The site on this target, an EF-hand domain-containing protein from Trametes, posed a problem of mixed chemistry. Along a largely helical surface, small nonpolar side chains lay among basic residues, an aspartate and a tyrosine. A binder had to cover the greasy patches without stranding the neighboring charges away from water or a partner. All structures and binding outcomes here came from computation, and none was measured.

Target sequence: MSFYLKHRNFKVMASIFKISTGDRHSIRWEDFVHTMSALGFRYSTNKGSQRTFKPRRSELKPNFRCHEERQLDAYRQDVIAPKLTAHFGWTASSFKLKQ

Starting minibinder, 86 residues: GEEEEEEEEKERFKRLMQRAKELLQSEEMKEKFKKFGLDGEIKSKKKKGKLLYALFDDYDPDKSEEENVEEMKKFLTTYLKALAEQ

Here is the predicted structure of the unmutated complex.
């Protein structure tokens, strides 16, 4: 349904999904990992630069795999957004700023 | 040896890349994109390239080629359904 995120994590998802005009910005890998952790995912290494985000509590949710980069630029975010949509059904409307 | 294993991994990766390109260009997938009103996602060279990269970025090295292709089909179907429901 909807996730209510603190500002730090909301900014990450708002950039990835372009929730509002001007929300897109470069994302540090560490901030992406922190946001995924807040959304309920464990983080682990895989082969090479591939990383795995595994749901902590749900066997019904698939693993999400993504290659690590120091900064996720606009192109990488445009690749990541459809992956998150395909794996979890997330869209721009899935995320709200927590007051 | 180890060089042969590296060459086999590279060959497998190349085949998966070709399978993903063929899947995106297939009449079956073109019909699905059109059915959901999302054929714009496949017409743009830029958007198609990003979607192809997404399929590769998601590949599971512990699964067979055929298992990965089946996951690519599920990826595309789930993606289309989610976008159509927005």
């Amino acid at each position: 349904m909807s996730f209510y995120l603190k500002h730090r994590n909301f900014k990450v998802m708002a950039s990835i999904f372009k929730i509002s005009t001007g929300d897109r910005h470069s994302i540090r890998w560490e901030d992406f990992v922190h946001t995924m952790s807040a959304l309920g995912f464990r983080y682990s290494t895989n082969k090479g630069s591939q990383r795995t985000f595994k749901p902590r509590r749900s066997e019904l949710k698939p693993n999400f795999r993504c290659h690590e980069e120091r900064q996720l630029d606009a192109y990488r975010q445009d690749v990541i957004a459809p992956k998150l949509t395909a794996h979890f059904g997330w869209t721009a409307s899935s995320f709200k700023l927590k007051q | 040896g180890e060089e042969e294993e590296e060459e086999e991994e590279k060959e497998r990766f190349k085949r998966l890349m070709q399978r993903a390109k063929e899947l995106l260009q297939s009449e079956e997938m073109k019909e699905k994109f059109k059915k959901f009103g999302l054929d714009g996602e496949i017409k743009s060279k830029k958007k198609k390239g990003k979607l192809l990269y997404a399929l590769f970025d998601d590949y599971d090295p512990d699964k067979s080629e055929e298992e990965n292709v089946e996951e690519m089909k599920k990826f595309l179907t789930t993606y289309l359904k989610a976008l159509a429901e927005q």

The starting design met the target mainly through its fourth and fifth helices. Helix 4 ran past target Y75, R76, D78, V79, K83 and H87, while helix 5 faced target P82, K83, T85 and A86. Each variant was made from the baseline, the best design up to that point, and compared with it.

## Histidine at 58

The first mutation was D to H at position 58, in binder helix 4. The aspartate had rested against target K83 and H87, with a hydrogen bond to H87 and a backbone hydrogen bond to target R65. The predicted verdict was strongly detrimental. No reliable bound arrangement emerged, perhaps because a mostly neutral ring could not replace a compact carboxylate among these basic residues.

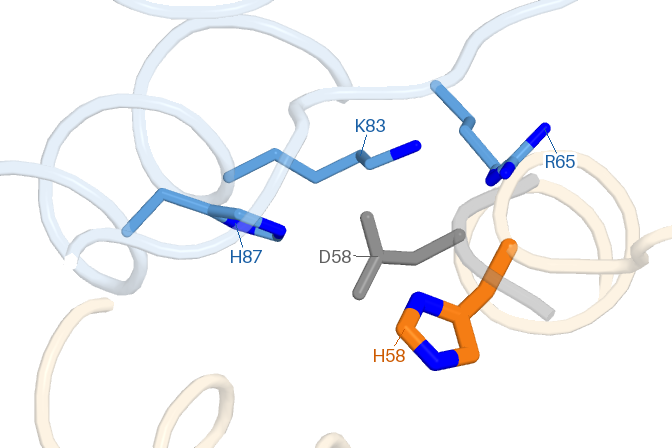
D to H at position 58 near target R65, K83 and H87, with the old side chain gray, the new one orange and target residues blue. Each close-up shows one of several predicted models, with close polar atoms joined by dashes; the description keeps to bonds found in a majority of the models.

## Asparagine at 82

In binder helix 5, A to N at position 82 replaced a methyl group that only grazed target T85. The variant was expected to lose a great deal of affinity. Its placement on the target was uncertain, but a larger, polar side chain may have been hard to accommodate there.

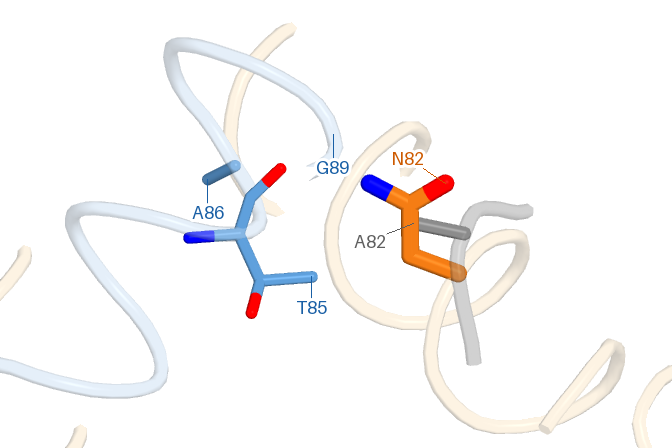
A to N at position 82, overlaid on the baseline pose, with target T85, A86 and G89.

## Methionine at 82

A to M at position 82 put a flexible, nonpolar chain in place of the same alanine at the edge of target T85. In a word, the prediction was worse. Again there was no dependable pose. Since polar and nonpolar replacements both lost, limited room seemed a likelier explanation than polarity alone.

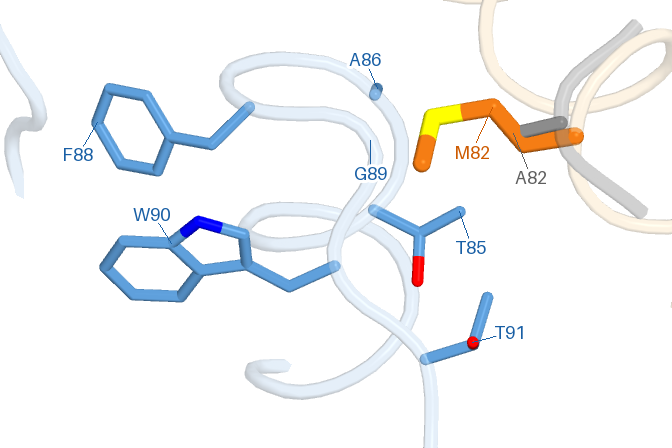
A to M at position 82, overlaid on the baseline pose, with target T85, A86, F88, G89, W90 and T91.

## Tyrosine at 58

D to Y at position 58 exchanged the binder aspartate beside target R65, K83 and H87 for a phenol. The variant showed sharply reduced predicted binding and could not be placed with confidence. Like histidine, tyrosine added bulk and removed negative charge, and either change could have been responsible.

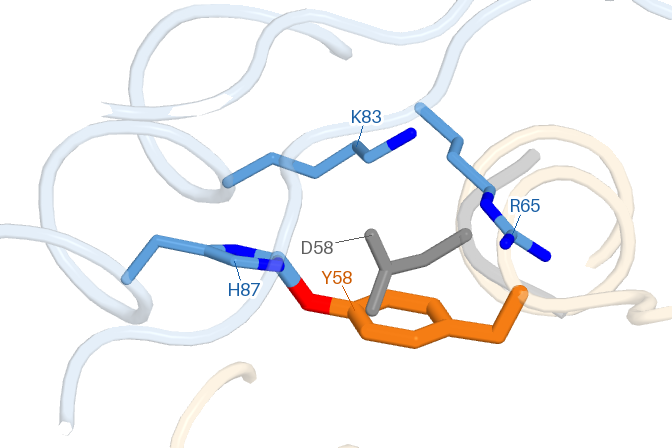
D to Y at position 58, with target R65, K83 and H87.

## Aspartate at 54

A to D at position 54 introduced an acid in binder helix 4, where alanine had lain against target K83. Against the baseline, it likely lost on binding by a wide margin. No trustworthy complex was obtained. Despite the nearby lysine, the carboxylate may have been crowded and cut off from water beside target V79 and P82.

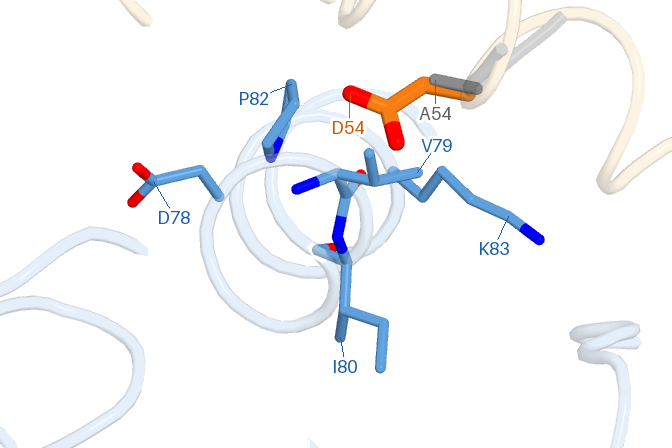
A to D at position 54, overlaid on the baseline pose, with target D78, V79, I80, P82 and K83.

## Isoleucine at 50

K to I at position 50 removed a helix 4 lysine that had touched target Y75, D78 and V79 and formed a salt bridge with D78. This binder was predicted to be a far stronger hit, and it became the baseline.

I50 kept contact only with target D78. Elsewhere, binder A54 traded target K83 for P82, D57 reached target V79, and A82 met target G89. Hydrogen bonds from binder D57 to the target H67 backbone and from the binder Y59 backbone to target Q50 disappeared. The shorter, nonpolar side chain may have let the helices seat more favorably, outweighing an exposed salt bridge that had to compete with water.

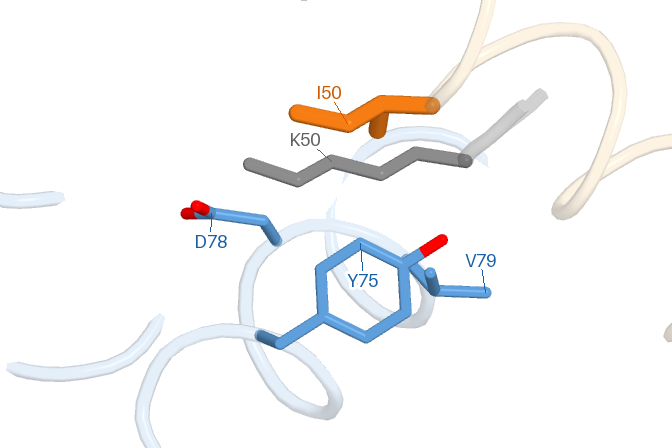
K to I at position 50, with target Y75, D78 and V79.

## Glycine at 3

With I50 carried forward, E to G at position 3 altered a residue in binder helix 1 that had no consistent target contact. The computed verdict was inconsequential, and the baseline stood. Glycine made no lasting contact either, and any fraying so near the end of the chain presumably spared the interface.

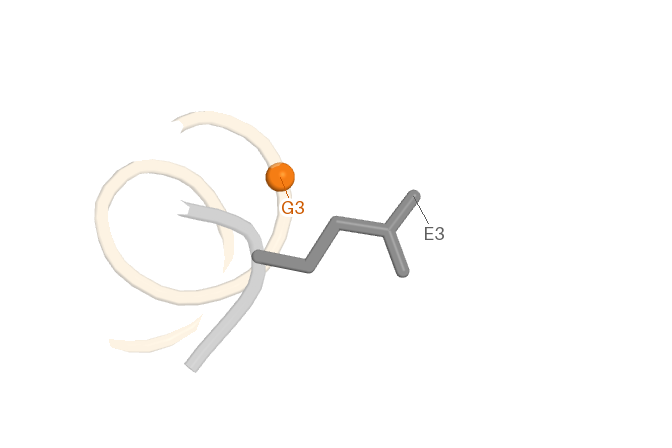
E to G at position 3, with no target residue close enough to draw.

## Isoleucine at 79

Y to I at position 79 replaced a helix 5 ring that had spanned target P82, T85 and A86. The variant was predicted to lose much of its affinity. The binder shifted, leaving I79 against target V79. Binder I50 gained target Y75 and D57 hydrogen-bonded to target H67, but A54 left target P82 and D57 no longer lay against target V79 or K83. A short, branched side chain apparently could not cover the same surface.

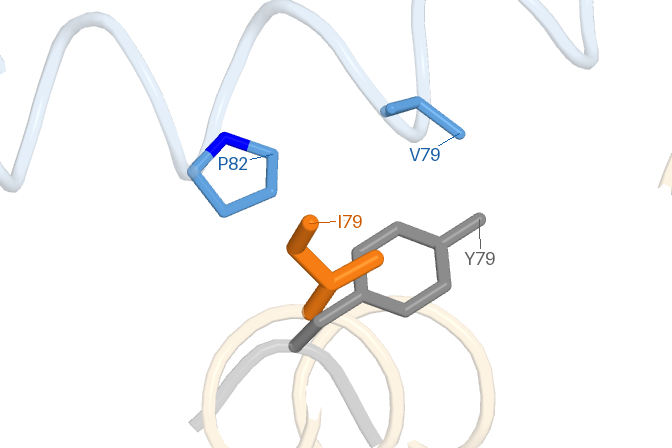
Y to I at position 79, with the old binder overlaid on the new pose, beside target V79 and P82.

## Leucine at 49

G to L at position 49 added a side chain in binder helix 4, where glycine had made no regular contact with the target. The prediction, in a word, was neutral, so glycine stayed. Leucine did not engage the target either, which probably explained the lack of effect.

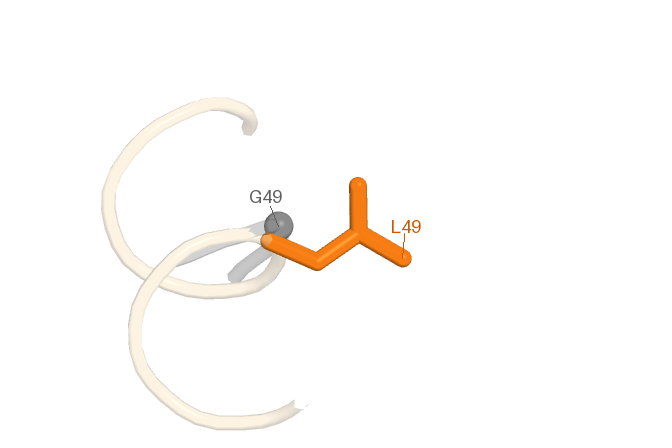
G to L at position 49, with no target residue near enough to show.

## Methionine at 54

A to M at position 54 enlarged the binder residue that now sat against target P82. Modelled binding was greatly reduced. M54 touched target V79, P82 and K83, and binder Y53, F56 and D57 gained contacts with target R76, H67 and Q50, respectively. However, binder D57 left target V79, and D58 no longer rested against target K83 and H87. Together with the aspartate result, this suggested a tight spot where extra bulk disturbed the neighbors.

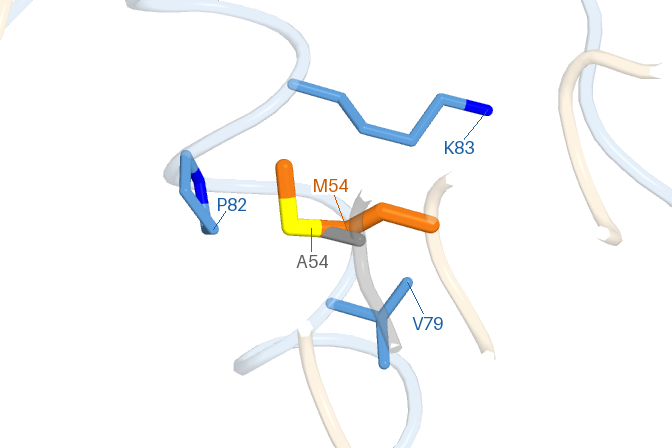
A to M at position 54, with target V79, P82 and K83.

## Lysine at 53

Y to K at position 53 replaced a helix 4 ring that only brushed target Y75 and V79 in the baseline. The variant likely lost on binding. K53 lay against target V79, and the backbone hydrogen bond from binder D58 to target R65 vanished. A flexible cation may have suited this aromatic and aliphatic patch less well than a ring.

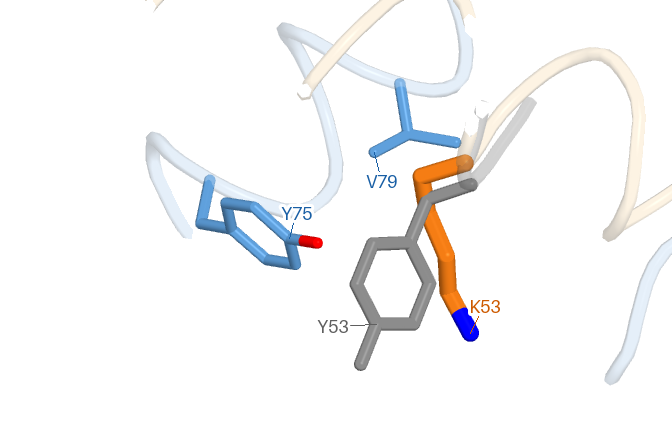
Y to K at position 53, with target Y75 and V79.

## Arginine at 79

Y to R at position 79 put a long, charged side chain where the binder's tyrosine had covered target P82, T85 and A86. The result was a much weaker predicted hit, with no well-defined pose. That uncharged patch offered arginine no ionic partner, and, as with isoleucine, the missing aromatic ring was a plausible cause.

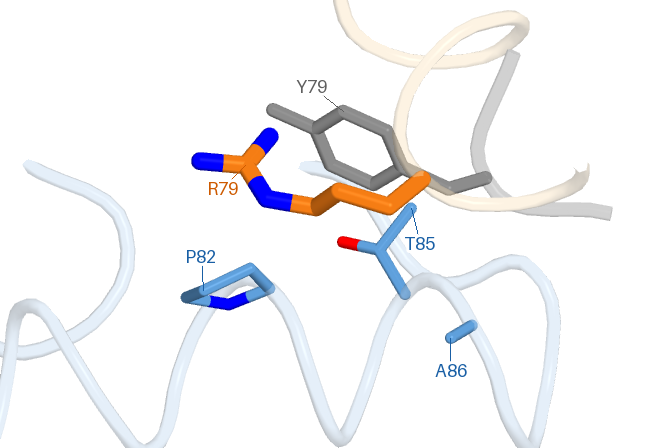
Y to R at position 79, with target P82, T85 and A86.

## Phenylalanine at 53

Y to F at position 53 removed the hydroxyl from the binder ring that skimmed target Y75 and V79. The predicted effect on binding was negligible, and tyrosine was retained. F53 settled against target Y75. Read alongside the lysine variant, this implied that the ring mattered more than its hydroxyl.

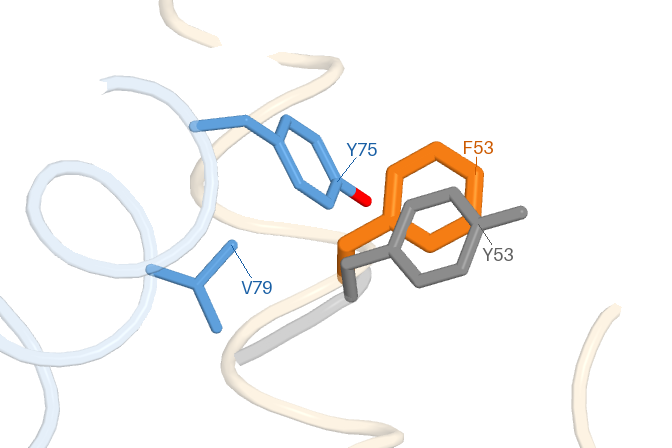
Y to F at position 53, with target Y75 and V79.

## Tyrosine at 75

F to Y at position 75 added a hydroxyl to a helix 5 ring that had lain against target K83 and A86. The variant was expected to lose affinity. The binder moved, and its new tyrosine met target H87 instead. Binder G49 gained a backbone hydrogen bond to target Y75, and Y53 engaged target E69 and R76, while the links from binder A54, D57 and D58 to target P82, V79 and R65, respectively, were lost. The hydroxyl may not have fitted the original position.

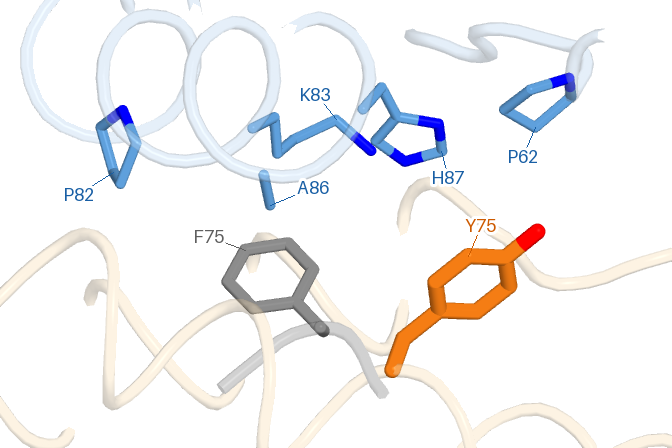
F to Y at position 75, with target P62, P82, K83, A86 and H87.

## Asparagine at 51

L to N at position 51 changed a helix 4 leucine that had only marginal contact with target P82. Summed up briefly, the prediction was far worse. No convincing pose was found, and so light a contact did not explain the loss. Leucine may have supported the binder's own fold, which a polar amide would do poorly.

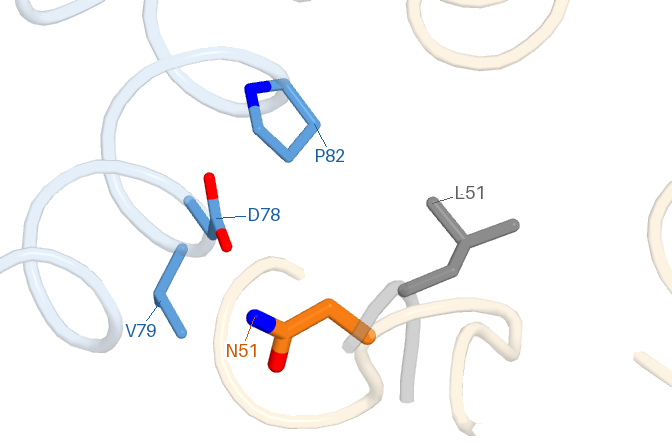
L to N at position 51, overlaid on the baseline pose, with target D78, V79 and P82.

## Tyrosine at 83

L to Y at position 83 enlarged a helix 5 residue that just reached target T85. The variant showed a large drop in computed binding. Y83 held no stable target contact. Losing such a faint touch hardly accounted for the result, though the bulky ring may have been awkward to house.

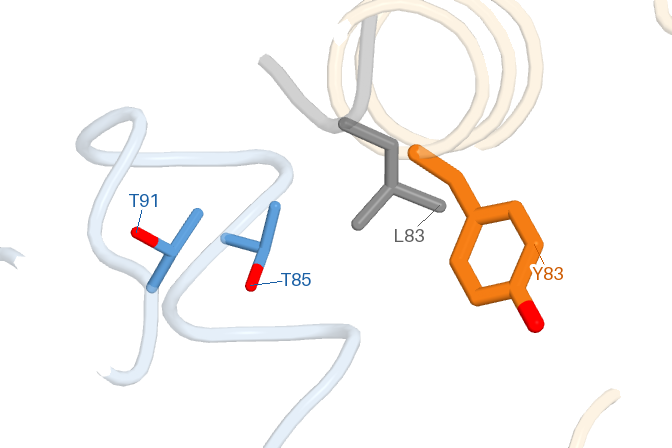
L to Y at position 83, with target T85 and T91.

## Serine at 83

L to S at position 83 put a small, polar residue in place of the same binder leucine beside target T85. Against the baseline, it likely tied on binding, and leucine stayed. S83 still grazed T85, suggesting that this position did not need a hydrophobic side chain and tolerated shrinking better than growth.

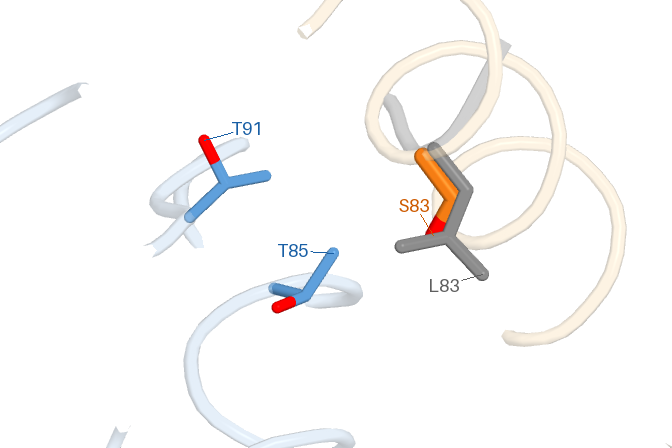
L to S at position 83, with target T85 and T91.

## Asparagine at 78

T to N at position 78 replaced a helix 5 threonine that had rested against target A86. This binder was a stronger predicted hit and became the baseline. N78 touched the same alanine, so the contacts did not explain the gain. Removing the branch at the beta carbon, or offering a more polar group to water, may have helped.

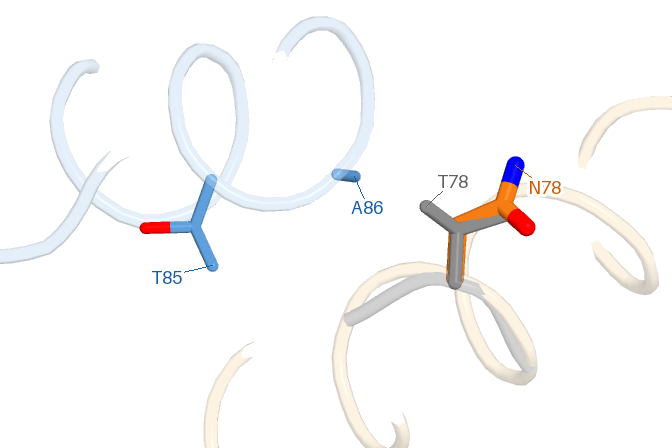
T to N at position 78, with target T85 and A86.

## Valine at 78

On the baseline carrying I50 and N78, N to V at position 78 swapped the amide beside target A86 for a nonpolar branch. The predicted verdict was heavily detrimental. V78 still touched A86, so the contacts again gave no answer. Valine shared threonine's branching but lacked its hydroxyl, and the order of the three residues fitted a preference for a polar side chain without a beta branch.

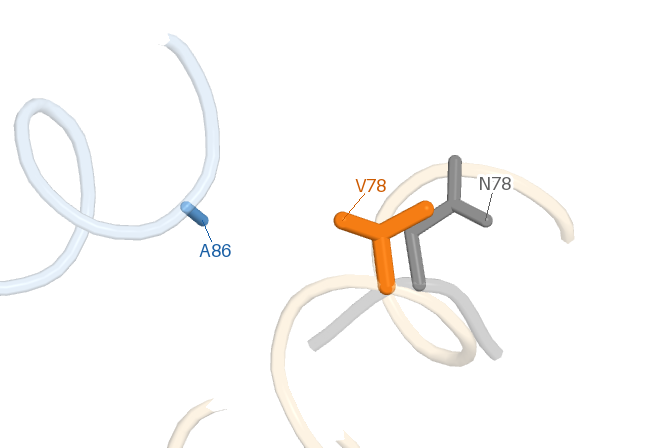
N to V at position 78, with the old binder overlaid on the new pose, beside target A86.

## What the target favored

The best design carried K to I at position 50 and T to N at position 78. It was predicted to bind far better than the start, with a confidently modelled interface.

Final sequence: GEEEEEEEEKERFKRLMQRAKELLQSEEMKEKFKKFGLDGEIKSKKKKGILLYALFDDYDPDKSEEENVEEMKKFLTNYLKALAEQ

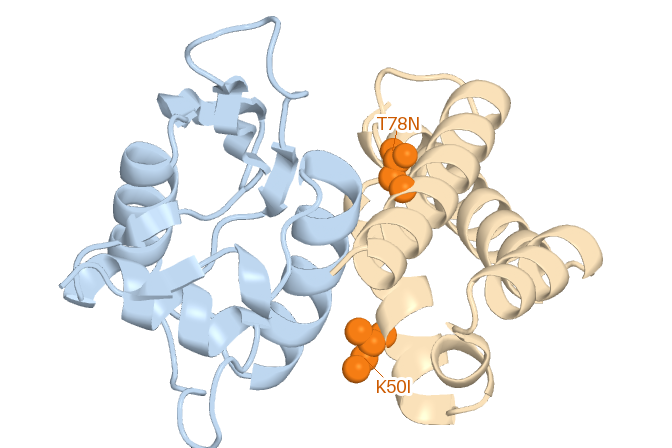
The final complex, with the target pale blue, the binder pale orange and the side chains that differ from the start as orange spheres.

The predictions favored acidic binder residues opposite the target's basic ones. D57, which was never varied, formed salt bridges with target R76 and K83. D58 paired with target K83, hydrogen-bonded to H87 and held R65 through a backbone bond, and neither ring tried could replace it.

They also favored aromatic cover for the target helix: binder Y79 over target P82, T85 and A86, binder F75 without an added hydroxyl against target K83 and A86, and tyrosine or phenylalanine at 53 beside target Y75. Small alanines suited binder positions 54 and 82, facing target P82 and G89. Isoleucine was preferred to lysine at 50, even beside target D78, and polar asparagine to threonine or valine at 78.

The changes to avoid, by these predictions, were added bulk at binder positions 54, 82 and 83, loss of the acid at 58 or the rings at 53 and 79, valine at 78, and a polar amide in place of L51.